The target is the peptidoglycan-associated lipoprotein Pal from Verrucomicrobiota.

Target sequence: MGEYALSDVDGLPADGDRSVVDPVYFAYDSSQVNPEEAGKVEKVAELLNKNKWQGVIVEGHTDERGSREYNLALGERRALAVRDYLISLGVDPSKIQTKSYGEEMPDNMGHDESAWRANRRAVFAMY

Starting minibinder: SRREAEEIAEAARNIIQAFPEKAEELLEKFVEGYTAVLPEEEKPEARRVYREILEQLLAEWRAQ

Predicted starting complex, target first:
Amino acid sequence: MGEYALSDVDGLPADGDRSVVDPVYFAYDSSQVNPEEAGKVEKVAELLNKNKWQGVIVEGHTDERGSREYNLALGERRALAVRDYLISLGVDPSKIQTKSYGEEMPDNMGHDESAWRANRRAVFAMY
Amino acid sequence: SRREAEEIAEAARNIIQAFPEKAEELLEKFVEGYTAVLPEEEKPEARRVYREILEQLLAEWRAQ
């Protein structure tokens, strides 16, 4: 029964599909979900509440400005803000994981405002 | 307990700051979701405690 290789052959948790709903974007040094971004979070909640997906990983990111440690924490706060809104929309908390990448996984490698805007985000990985 | 209270307070601040006009509705649903995993007999007391925390934070936000 337990030899169906849960520990050996079973892969790590699914990485998820990041193409289902676009990222939530944030202002500089902010973890506030702006109202104009709320529709993205509401769409994720709808998808999870229909039971077509097992869950979501909310991945927080920052631009490069500031210390690595500060940005790890800021990314976490961004992911948690999105999670909290999902819960307020009726999503089962057990379906939501959060992760912060800080500044380490930029979407845009540039060093100007357009790059920084693209990097200040929370990404939805649906699985 | 203290960690749970801090988590609830942080969540409340996030919701209130983002959606102040809808905060009461969103916070009520948040409490329901956050406590849903508890045994049914524990839910009323947990929800009462968490609602008191959220009402205080909402009042503080409105006073500034």

All structures and binding outcomes here are computer predictions, not measurements.

## Design 1

Problem: What does F30D do in the binder's second helix?

Solution: Predicted affinity decreases sharply. F30 packs against the target's D84, I87 and S88, whereas the variant has no reliable pose. Aspartate probably forfeits nonpolar packing and repels D84.

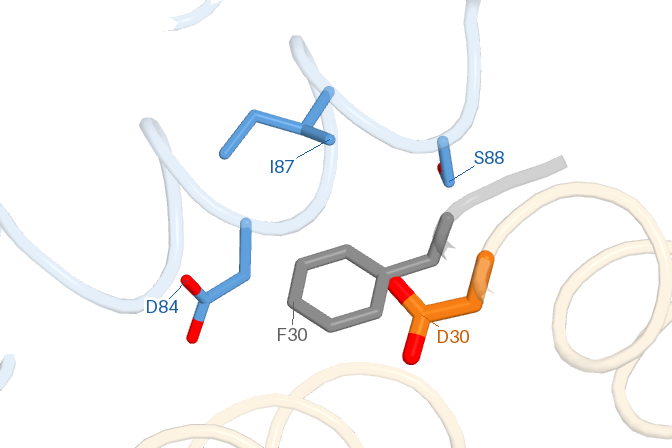
F30D overlaid on the baseline pose near target D84, I87 and S88, with the old side chain gray, the new orange and target residues blue. Dashes in these pictures mark polar contacts in a single prediction; some don't hold up in repeat predictions, and the text doesn't count them.

## Design 2

Problem: How does A18W+F19W+K29T compare with the start?

Solution: It ranks worse. Binder A18 grazes target Q32, V33 and P35, F19 lies against P35, A38 and Y85, and K29 against S88. The variant's placement is uncertain. The tryptophans may crowd the interface, but no mutation is tested alone.

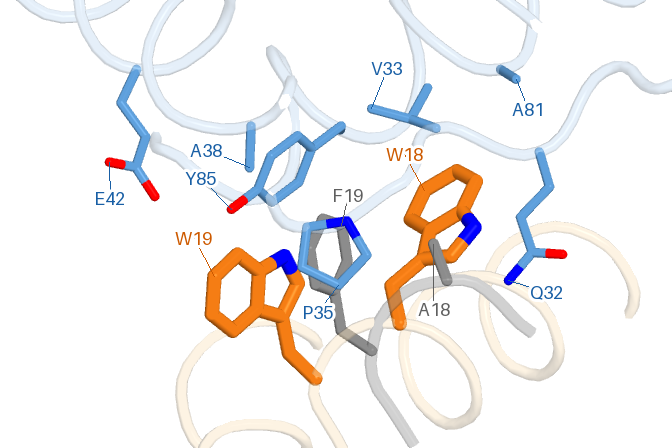
A18W+F19W near target Q32, V33, P35, A38 and Y85.

## Design 3

Problem: What follows from L26A+K29D in the second helix?

Solution: The pair is expected to reduce affinity. Binder L26 rests on target Y85 and S88, and K29 on S88. Shortening both plausibly removes packing, though no dependable pose emerges to show it.

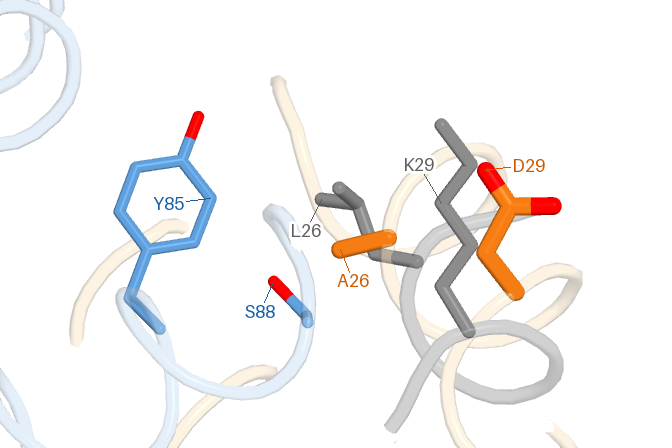
L26A+K29D beside target Y85 and S88.

## Design 4

Problem: How does the binder respond to F30P?

Solution: This design ranks worse, and its docking is unresolved. Proline cannot replace the ring against target D84, I87 and S88, and probably disturbs the helix too.

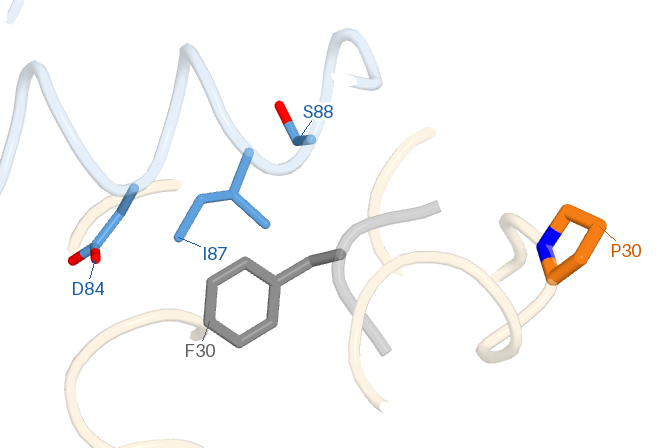
F30P overlaid on the baseline pose by target D84, I87 and S88.

## Design 5

Problem: What does A18Y do at the end of the first helix?

Solution: It is predicted to weaken binding greatly. Alanine only brushes target Q32, V33 and P35, yet tyrosine yields no trustworthy pose. Light contact apparently need not mean room for a ring.

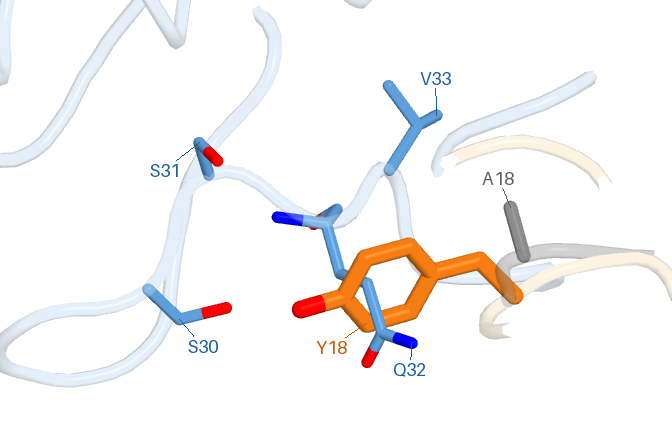
A18Y overlaid on the baseline pose near target S31, Q32 and V33.

## Design 6

Problem: Where does I15M+F30M rank?

Solution: It ranks worse. Binder I15 skims target D84 and S88, on the patch F30 covers. The variant cannot be placed reliably. Flexible methionines may fit less snugly, though either mutation could be responsible.

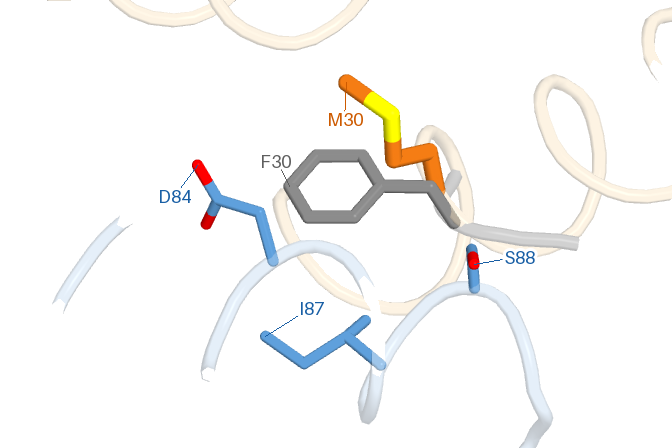
F30M beside target D84, I87 and S88.

## Design 7

Problem: What is the effect of N14E+Q17M in the first helix?

Solution: Predicted affinity decreases steeply, leaving the pose in doubt. Binder N14 lightly touches target A81, and Q17 leans on Q32. Glutamate may repel the target's nearby D84, but methionine's share is unknown.

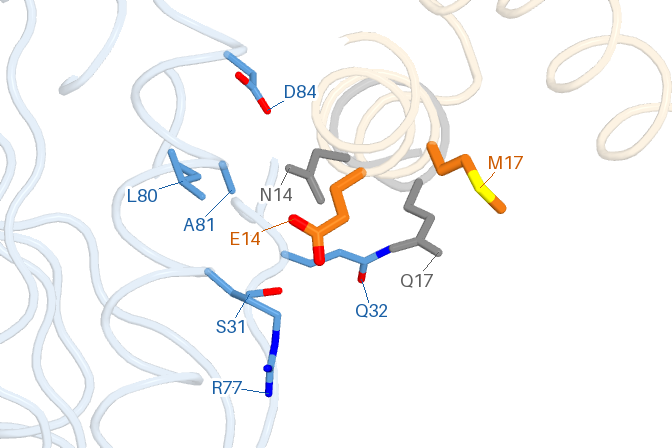
N14E+Q17M overlaid on the baseline pose near target Q32, A81 and D84.

## Design 8

Problem: How does A18S fare?

Solution: It is expected to enhance affinity. Where alanine makes only glancing contact, serine hydrogen-bonds to the backbone of target V33, apparently adding a polar anchor with little bulk. A18S joins the baseline.

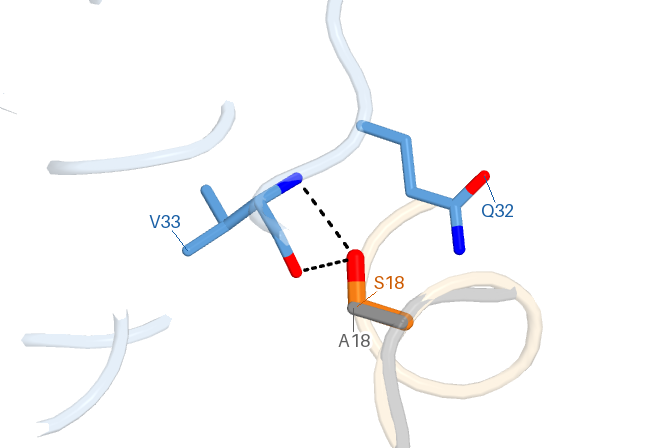
A18S beside target Q32 and V33.

## Design 9

Problem: What happens with S18D?

Solution: The design ranks far worse. Serine's bond to the target's V33 backbone gives way to an uncertain pose. Aspartate normally cannot donate a hydrogen bond, and its charge may be costly to bury.

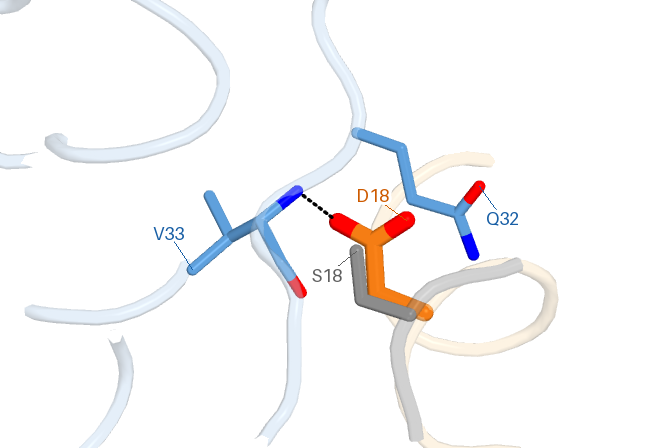
S18D beside target Q32 and V33.

## Design 10

Problem: What does E4D+K22R do to the baseline?

Solution: Predicted affinity increases, and both mutations stay. Binder position 4 has no lasting target contact either way. K22 grazes target E42 and Y85, and R22 only Y85, so contacts do not explain the gain.

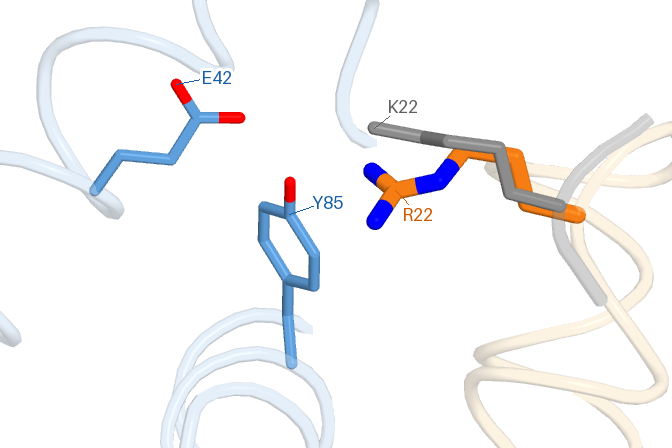
K22R near target E42 and Y85.

## Design 11

Problem: How does E7S+N14F perform in the first helix?

Solution: It is expected to reduce affinity severely, and no clear pose results. In the baseline, binder E7 forms a salt bridge with target R83, while N14 packs on A81 and hydrogen-bonds to D84. Serine lacks the charge and phenylalanine the polar group, so either loss may matter.

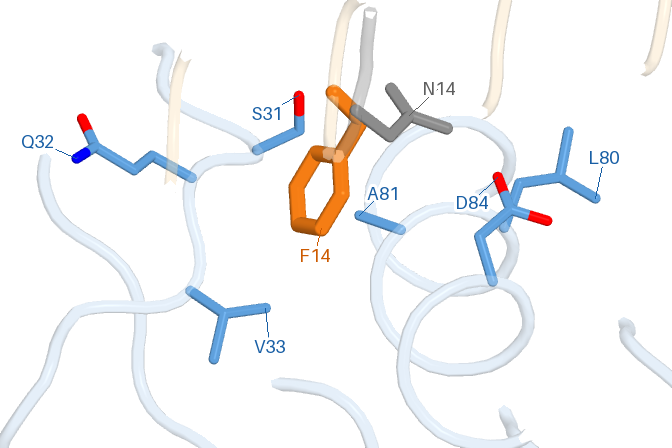
N14F overlaid on the baseline pose near target L80, A81 and D84.

## Design 12

Problem: What does F30D do on the current baseline?

Solution: Again it ranks far worse, with no settled pose. The mutations adopted since evidently cannot compensate for losing the ring against target D84, I87 and S88.

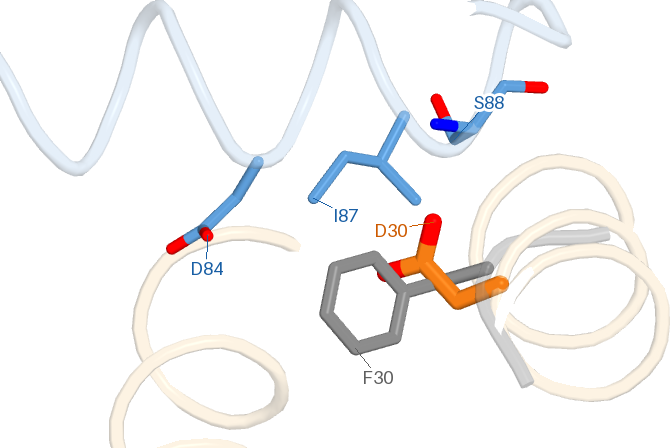
F30D overlaid on the baseline pose by target D84, I87 and S88.

## Design 13

Problem: What comes of S18E?

Solution: Glutamate is predicted to weaken binding greatly. Serine's hydrogen bond to target V33 has no dependable counterpart in the variant. Together with aspartate and tyrosine, this suggests that the site prefers small, uncharged residues.

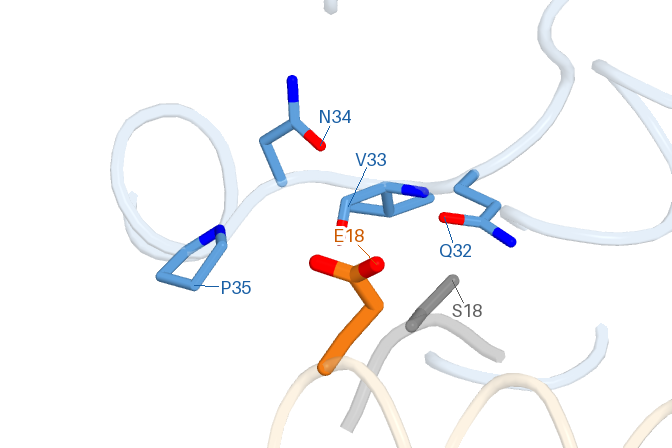
S18E near target Q32, V33, N34 and P35.

## Design 14

Problem: How does E25A+G33V+Q56R compare?

Solution: It ranks far better and becomes the baseline. Binder G33 scarcely reaches target I87 and P93, while valine packs against I87, G90 and P93. Binder R22 also gains a hydrogen bond to target Y85. Positions 25 and 56 make no steady target contact before or after. Added nonpolar packing is a plausible cause, but valine is not tested alone.

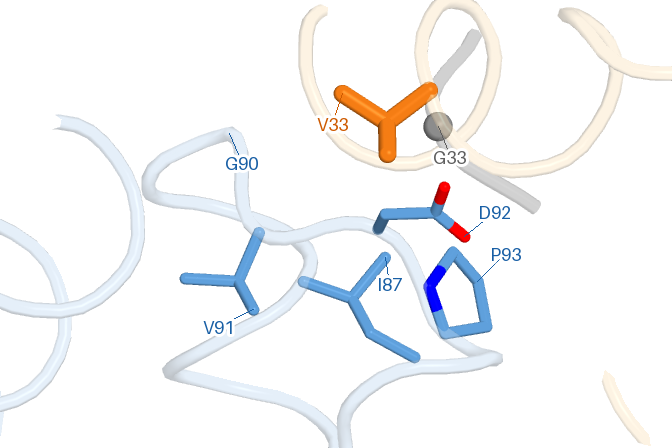
G33V beside target I87, G90 and P93.

## Design 15

Problem: What results from E10Q+L26Q+F30W?

Solution: Predicted affinity decreases drastically, and the pose becomes unreliable. Binder E10 merely brushes target D84, whereas L26 and F30 cover Y85, S88, D84 and I87 between them. Polar glutamine at 26 or bulky tryptophan at 30 could spoil that fit.

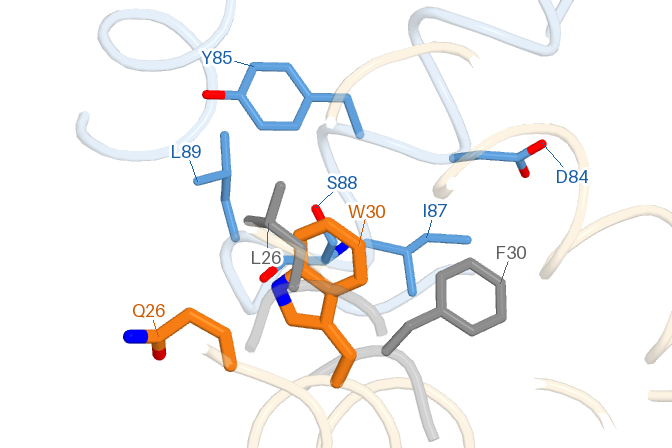
L26Q+F30W overlaid on the baseline pose near target D84, Y85, I87 and S88.

## Design 16

Problem: What difference does E7D make?

Solution: The design ranks about the same, so the baseline keeps E7. The shorter aspartate loses the salt bridge to target R83, suggesting that this bridge contributes little.

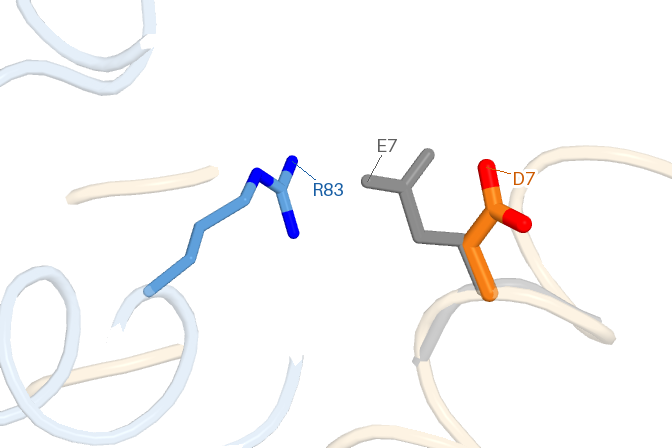
E7D near target R83.

## Design 17

Problem: What does L54A do in the third helix?

Solution: It is predicted to strengthen binding and is kept. Neither leucine nor alanine steadily touches the target, so the contacts offer no explanation.

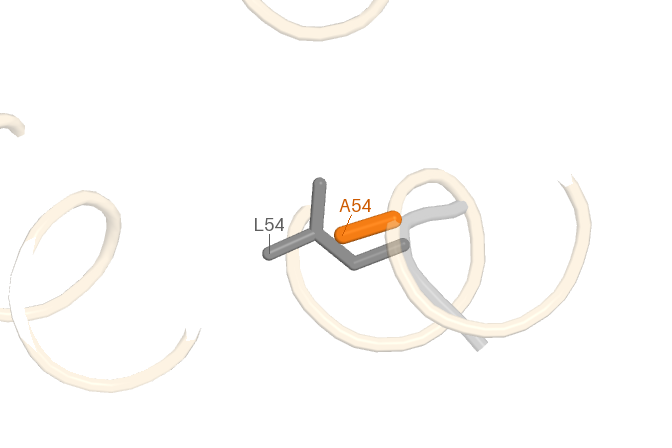
L54A, with no target residue close enough to draw.

## What the target wants

Design 17 is the best overall, carrying E4D+A18S+K22R+E25A+G33V+L54A+Q56R. It ranks far better than the start and has a confidently predicted interface.

Final minibinder: SRRDAEEIAEAARNIIQSFPERAEALLEKFVEVYTAVLPEEEKPEARRVYREIAERLLAEWRAQ

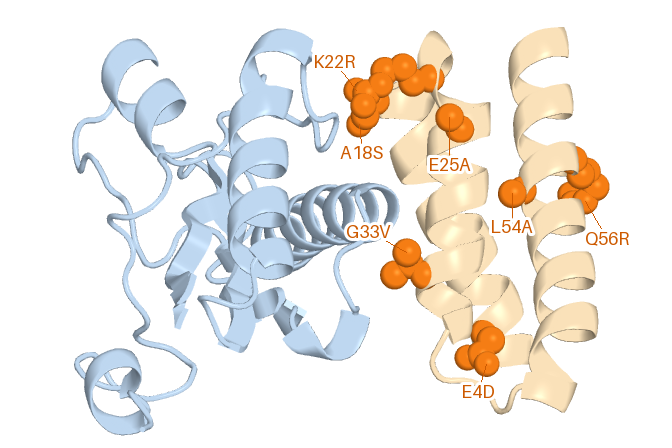
The final complex, with the target pale blue, the binder pale orange and the mutated side chains as orange spheres.

The predictions favor nonpolar cover over the target helix bearing D84, Y85, I87 and S88. Binder F30 and L26 provide it, flanked by A11, I15 and the long side chain of K29. The binder's F19 packs against target V33, A38 and Y85, and its V33 extends the cover to target I87 and G90.

Around this patch, the predictions favor well-fitted polar groups, above all a small hydroxyl at binder position 18 for the target's V33 backbone. In the final model, binder N14 hydrogen-bonds to D84, the Q17 backbone bonds to Q32, and R22 forms a salt bridge with E42 and a hydrogen bond to Y85. The bridge from binder E7 to R83 appears dispensable.

The predictions argue against acidic residues or tyrosine at binder position 18, and against aspartate or proline at 30. Replacing N14, F19, L26 or K29 also looks risky, though that evidence comes only from combined mutations.